Q: A histidine lies on a strand of the target, a DUF7693 domain-containing protein from Pseudomonas, where two loops of a nanobody meet it. What surrounds it?

The target sequence is: MKTLTTREVYQQLRDAAMGTRPLRRVGQTSQNGLQNVDIDGWLLTLEVIENSPNRCLHCLCPDGREGSFESWLRTDPVSLLSGWEDAQIERLLGEAAESDTELQGAGRL

The starting nanobody is: QLQLVESGGGLVQAGGSMRLSCAASRNIEDFVAGWHRQAPGKQRELVAKILVERIVYADSVKGRFTISRDNTKNTVYLQMNSLKVEDTAVYYCAAKPPARTSYYWGQGTQVTVSS

Folding the sequences together gives this model.
Amino acid sequence: MKTLTTREVYQQLRDAAMGTRPLRRVGQTSQNGLQNVDIDGWLLTLEVIENSPNRCLHCLCPDGREGSFESWLRTDPVSLLSGWEDAQIERLLGEAAESDTELQGAGRL
Amino acid sequence: QLQLVESGGGLVQAGGSMRLSCAASRNIEDFVAGWHRQAPGKQRELVAKILVERIVYADSVKGRFTISRDNTKNTVYLQMNSLKVEDTAVYYCAAKPPARTSYYWGQGTQVTVSS
């Protein structure tokens, strides 16, 4: 099976930033700052710092192909985001985190 | 530093069922985990993989096999139903951190489906 290219995965992030494909969080942000997101069936593992995307570590697309940070070498999909696209992704991640507040509030320590 | 140990393989008649288990030496909740198989004289092929709630099956097993996992036990399962002679292979558990390209592999467990 062929490995997903950086650009194939970037296009999902770009479309999400433009609002043409839906983005949702899948699960909670891990202690290591990993947040899985679904963009219209494409599952991305993002490294996030306070909802700001830092790196894209992995993507699994609907046809079963995947790409990993290691295979993308110096250029991961997040590195291709413009400043505006980056800001839109940060906003979308923040909105999704707000919708999860009721779950976190119940178990807050 | 990740060890994977498969169990549950053996002999089964065509049309039968079998469940494979893969015990991981640590938590692999965030890992890409899955099952691959290698029939004699063939290349190792994907059977099923799971990341979070997303599951991918090979076309040849879709509808007959089910991958699942129990993160509290660090265990990944493969339920195989409606087994065919073509399913005869060594089944390997595989897992990796999402950022890596290389999988950790178990030792493999033989599944033999007799007609």

A: That is the target's His58, touched by the binder's Val32 in CDR1 and Pro98 in CDR3. CDR2 covers target Leu43 and Leu60, while CDR3 follows target Glu66, Ser68 and Glu70. Numbering is sequential along each chain, without an antibody scheme. All structures and effects on binding here are computed predictions, not measurements.

Q: Is mutating the binder's Arg54 to Pro worth it?

A: Probably not; binding is predicted to fall sharply. Arg54, in CDR2, rests against target Leu43, and with proline no reliable complex emerges. Proline may distort the loop as well as remove that contact.

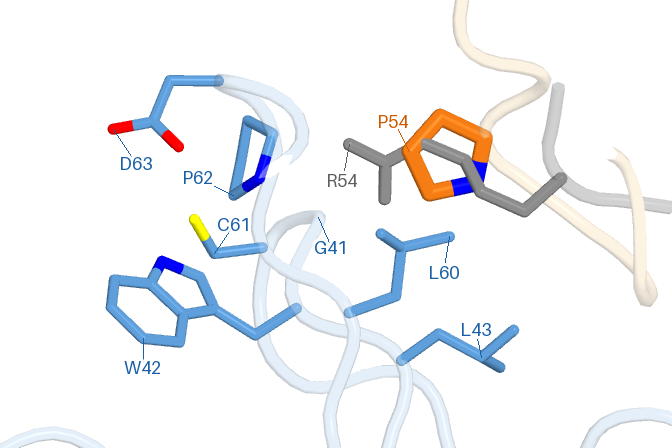
Arg54 to Pro is overlaid on the earlier pose, with the old side chain gray, the new one orange and target residues, including Leu43 and Leu60, blue. Only one of the repeated predictions is pictured each time, with dashes for its possible hydrogen bonds; the text follows the consensus of the predictions, so the two can differ.

Q: Are Arg100 to Gly and Thr101 to Ile, together in CDR3, bad news for binding?

A: Yes, the prediction is worse. Gly100 keeps the backbone hydrogen bond to target Ser68. Ile101 still touches target Glu70 and Ser71 but loses threonine's hydrogen bonds to Glu70. That loss, or glycine's flexibility, may outweigh a new backbone bond from binder Ala99 to target Phe69.

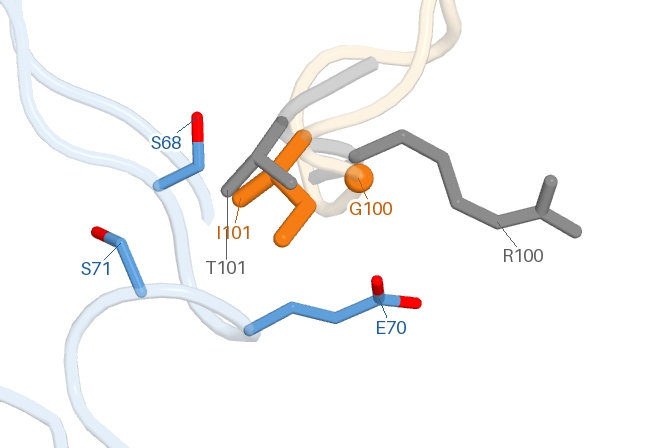
Arg100 to Gly and Thr101 to Ile appear beside target Ser68, Glu70 and Ser71.

Q: Is Leu51 to Tyr with Arg54 to Lys expected to increase affinity?

A: No; little change is expected, so the start remains the working design. Both residues still touch target Leu43. Tyr51 also reaches target His58 and hydrogen bonds to Thr45, while Lys54 gains contacts including a salt bridge to target Asp38. Binder Val52 leaves target Val26. The added contacts bring no evident net benefit.

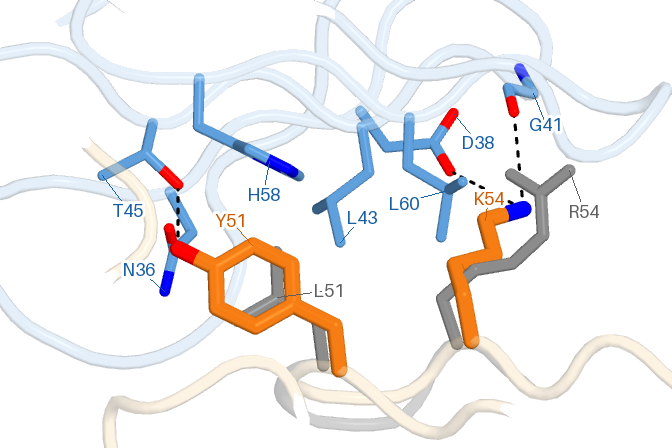
Leu51 to Tyr and Arg54 to Lys are shown with target Asp38, Leu43, Thr45 and His58.

Q: What about Val52 to Ala in CDR2? Worth it?

A: Probably, yes. A gain in binding is predicted, and this becomes the working design. Valine touches target Val26 and Asn36, whereas alanine touches only Asn36. The smaller side chain may let the loop settle more comfortably.

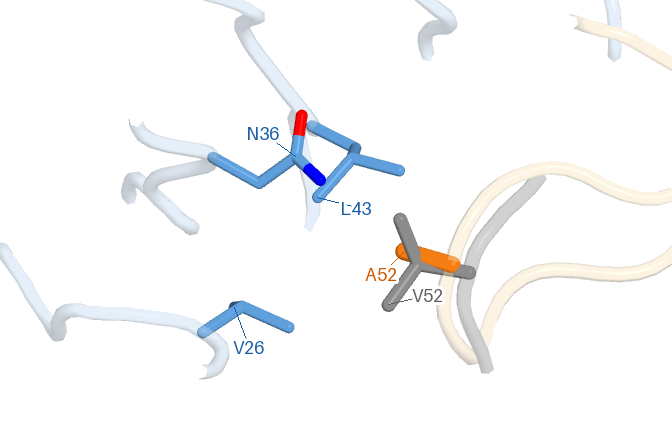
Val52 to Ala is shown near target Val26, Asn36 and Leu43.

Q: Is Ala99 to Trp with Thr101 to Ser bad news?

A: Neither good nor bad, by prediction, and neither mutation is kept. Trp99 retains the contact with target Leu57, leans on Glu70 and adds a backbone bond to Phe69. Ser101 preserves the hydrogen bonds to target Glu70, as suits another small hydroxyl residue. Elsewhere, binder Lys49 and Tyr103 gain hydrogen bonds while Asp30 loses contacts, so the effects may cancel.

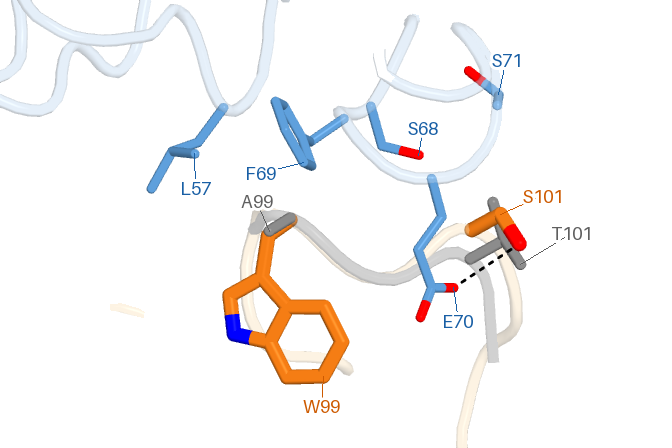
Ala99 to Trp and Thr101 to Ser appear with target Leu57, Phe69, Glu70 and Ser71.

Q: Should Arg54 to Leu with Lys96 to Ile raise affinity?

A: No; a large decrease is expected. In the working design, Arg54 forms a salt bridge with target Asp38 and a hydrogen bond to the Gly41 backbone, while Lys96 in CDR3 pairs with target Glu66. The hydrophobic replacements lose these links, although Leu54 still meets target Leu43 and Leu60. The missing charges are a likely cause, but their shares cannot be separated.

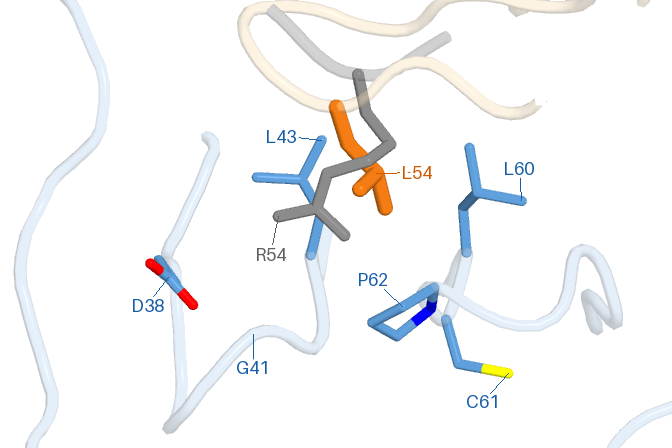
Arg54 to Leu is shown among target Asp38, Leu43, Leu60 and Cys61.

Q: Is Arg54 to Thr worthwhile on its own?

A: Probably not; weaker binding is predicted. Threonine stays against target Leu43 and Leu60 but loses the links to Asp38 and Gly41. This single mutation suggests that covering the leucines is only part of the job, and that a long, positive side chain adds something.

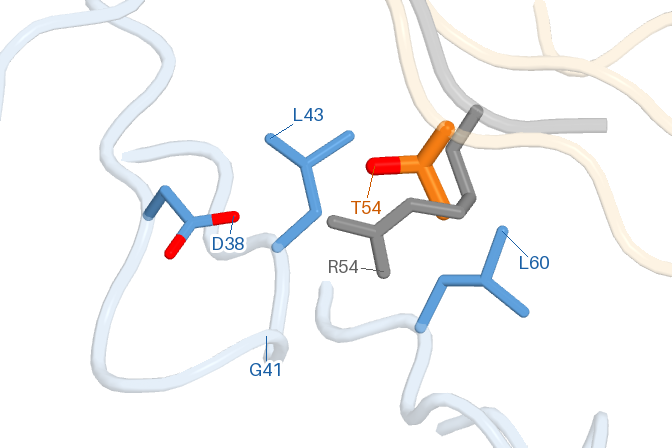
Arg54 to Thr appears with target Asp38, Gly41, Leu43 and Leu60.

Q: Would Ala99 to Phe with Tyr103 to Arg be bad news?

A: Yes, very bad news for predicted binding. Beforehand, Ala99 touches target Leu57 and bonds to the Glu70 backbone, while Tyr103 only grazes target Glu66. The mutant cannot be placed with confidence, so contacts do not explain the drop or show which mutation causes it.

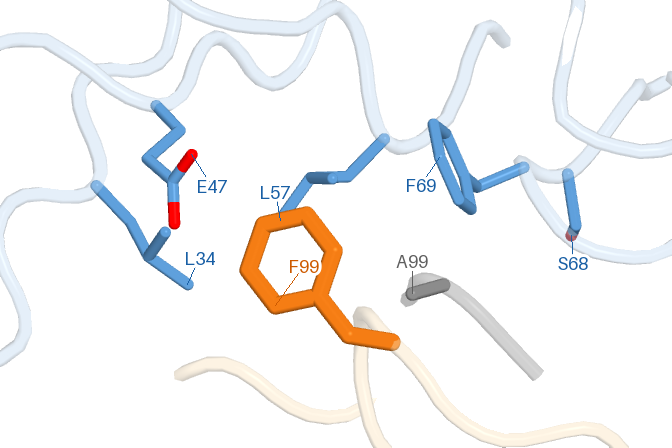
Ala99 to Phe is overlaid on the earlier pose near target Leu34, Leu57 and Phe69.

Q: Is higher affinity expected from Val32 to Trp with Arg100 to Ile?

A: No; a steep decrease is expected, with no dependable binding geometry. Val32 normally sits against target His58, and Arg100 has a backbone bond to target Ser68 and a salt bridge to Glu70. Tryptophan may crowd the histidine, though isoleucine could also contribute.

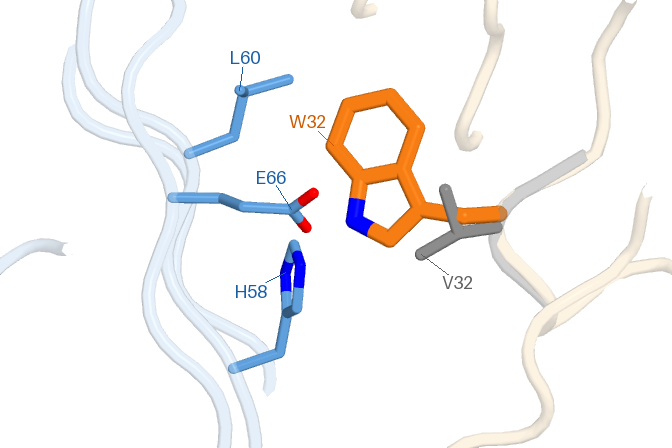
Val32 to Trp is overlaid on the earlier pose beside target His58, Leu60 and Glu66.

Q: Consider Lys96 to Asp with Arg100 to Lys. Worth making?

A: Probably not; predicted binding falls a long way, and the nanobody's placement becomes uncertain. Lys100 conserves a positive charge, but Asp96 puts a negative one where lysine pairs with target Glu66. Repulsion there is the more plausible cause.

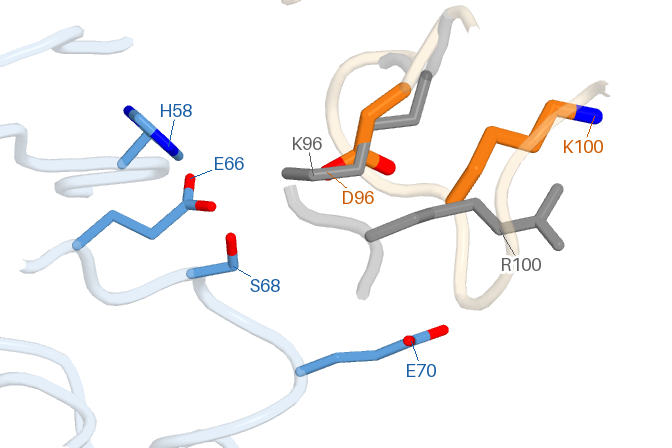
Lys96 to Asp and Arg100 to Lys are overlaid on the earlier pose near target Glu66, Ser68 and Glu70.

Q: Is Glu53 to Asp with Arg100 to Lys bad news?

A: No, the prediction is good news, and both join the working design. In CDR2, Asp53 keeps glutamate's salt bridge to target Arg24 and its contact with Val26. Lys100 keeps the backbone bond to target Ser68 but loses the Glu70 salt bridge. Binder Arg54 now also rests against target Asp38, perhaps reflecting a closer fit, but the contacts do not clearly explain the gain.

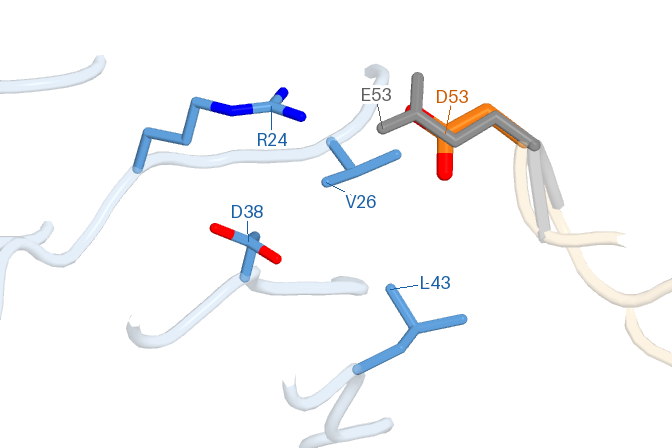
Glu53 to Asp is shown with target Arg24, Val26 and Asp38.

Q: Are Ile55 to Ala and Pro98 to Val expected to increase affinity?

A: Yes, an increase is expected, and both are carried forward. Position 55 in CDR2 has no consistent target contact either way. Val98 stays on target His58 but lacks proline's contact with Thr45 and backbone bond to Ser68. Binder Asp53 also lets go of target Arg24 and Val26. These losses do not account for the improvement; altered loop shape might.

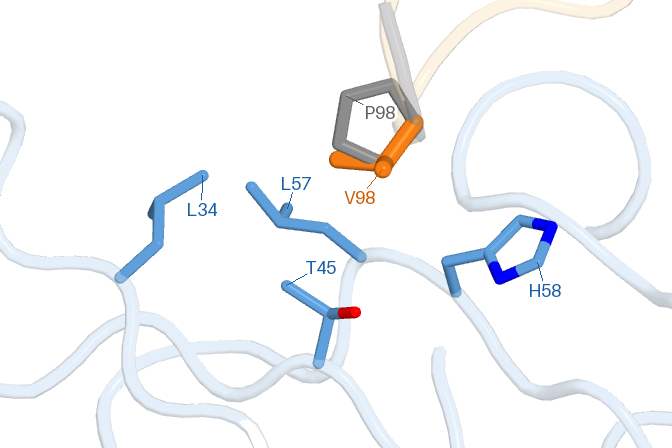
Pro98 to Val appears among target Leu34, Thr45, Leu57 and His58.

Q: Is Tyr103 to Gln worth it?

A: Not for binding; about the same is predicted, so tyrosine stays. This CDR3 residue only brushes target Glu66, and glutamine finds no lasting partner. Binder Lys100 loses its backbone bond to target Ser68 at no apparent cost. The ring seems to contribute little here.

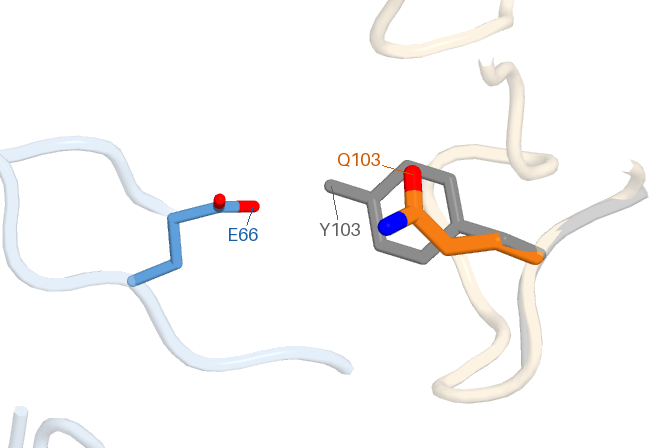
Tyr103 to Gln is shown beside target Glu66.

Q: Does Leu51 to Asp with Arg54 to Ser spell bad news?

A: Yes, binding is predicted to be far weaker, and no convincing pose remains. Leu51 lies against target Leu43 and His58, while Arg54 touches target Leu43 and pairs with Asp38. Short polar replacements probably cover this largely hydrophobic patch poorly, and serine cannot supply the salt bridge.

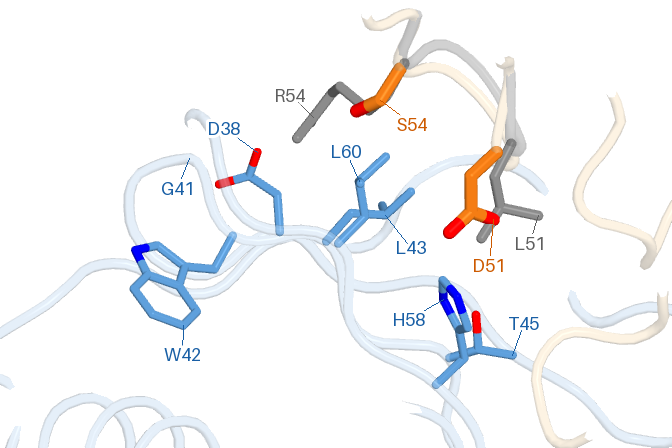
Leu51 to Asp and Arg54 to Ser are overlaid on the earlier pose near target Asp38, Leu43 and His58.

Q: Should affinity rise with Ala52 to Ile and Ser102 to Asn?

A: No; a decrease is expected. Ile52 touches target Asn36 just as alanine does, and position 102 in CDR3 hardly meets target Glu70 either way. Binder Ala99 loses contact with target Leu57. Extra bulk at 52 may shift the binder, consistent with alanine outdoing valine, though Asn102 could share the blame.

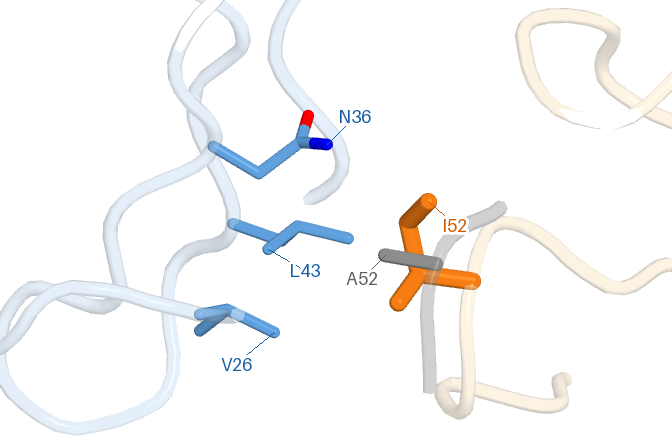
Ala52 to Ile appears with target Val26, Asn36 and Leu43.

Q: How about Lys49 to Ile with Ala99 to Thr? Worth it?

A: Probably not; binding is predicted to fall. Lys49, in CDR2, forms a salt bridge with target Glu66 and a hydrogen bond to the Gly64 backbone, whereas isoleucine merely skims Leu60. Thr99 retains alanine's contacts and adds target Phe69, so losing the lysine is the likelier cause.

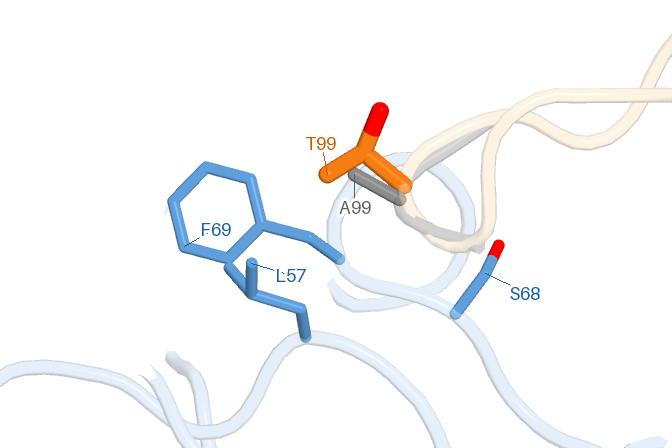
Ala99 to Thr is shown beside target Leu57, Ser68 and Phe69.

Q: Is Arg54 to Val with Ala99 to Lys bad news?

A: Yes, a large loss is predicted. Val54 still touches target Leu43 but gives up the Asp38 salt bridge. Lys99 keeps its backbone bond to target Glu70, trades Leu57 for Phe69 and brings a positive charge close to target Arg55. Lost attraction and new repulsion may both count.

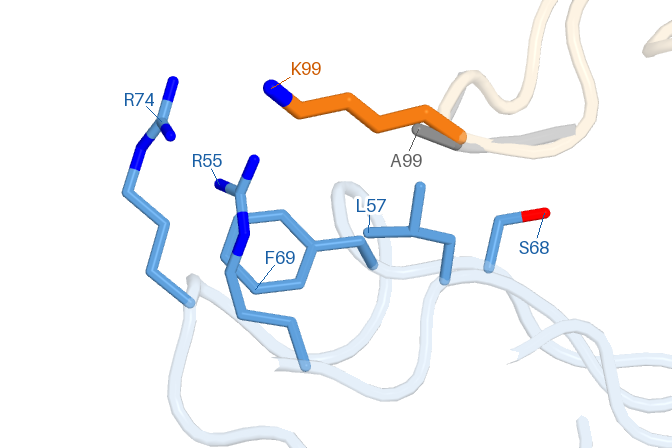
Ala99 to Lys appears among target Arg55, Leu57, Phe69 and Arg74.

Q: Which design comes out best overall?

A: The one carrying Val52 to Ala, Glu53 to Asp, Ile55 to Ala, Pro98 to Val and Arg100 to Lys. It is predicted to bind far better than the start, with a confidently modelled interface.

Its sequence is: QLQLVESGGGLVQAGGSMRLSCAASRNIEDFVAGWHRQAPGKQRELVAKILADRAVYADSVKGRFTISRDNTKNTVYLQMNSLKVEDTAVYYCAAKPVAKTSYYWGQGTQVTVSS

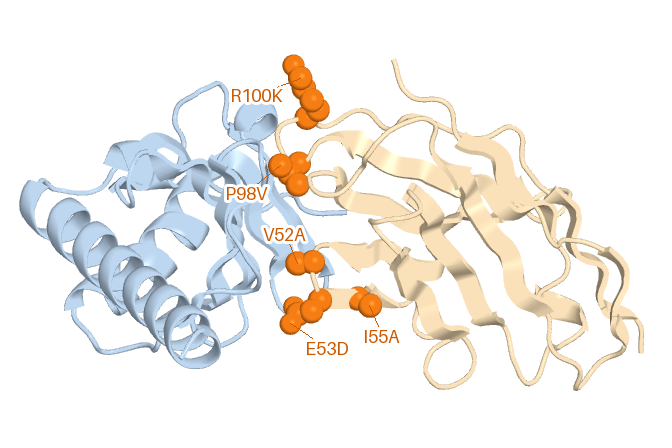
The whole final complex shows the target in pale blue, the binder in pale orange and the mutated side chains as orange spheres.

Q: What does this target want from a binder?

A: The predictions favor positive side chains facing its acidic residues: binder Arg54 at target Asp38, and binder Lys49 and Lys96 at target Glu66. The evidence is most direct at 54, where lysine also appears tolerable in a paired design.

Between these, they favor hydrophobic cover of target Leu43, His58 and Leu60 by binder Val32, Leu51, Val56 and Val98, with a small alanine at 52. In CDR3, the favored design has backbone bonds from positions 99 to 101 to target Ser68 and Glu70, plus a hydroxyl at 101. In CDR1, its Asp30 hydrogen bonds to target Ser30 and Asn32, though no mutation tests this. Binder Asp53 with Lys100, and Ala55 with Val98, are supported only as pairs.

The predictions argue against proline or other uncharged replacements at 54. Less certainly, because the mutations come in pairs, they disfavor losing the charge at 49 or 96, an acid at 51, bulk at 32 or 52, and lysine at 99. Extra contacts alone are a poor guide to predicted binding here.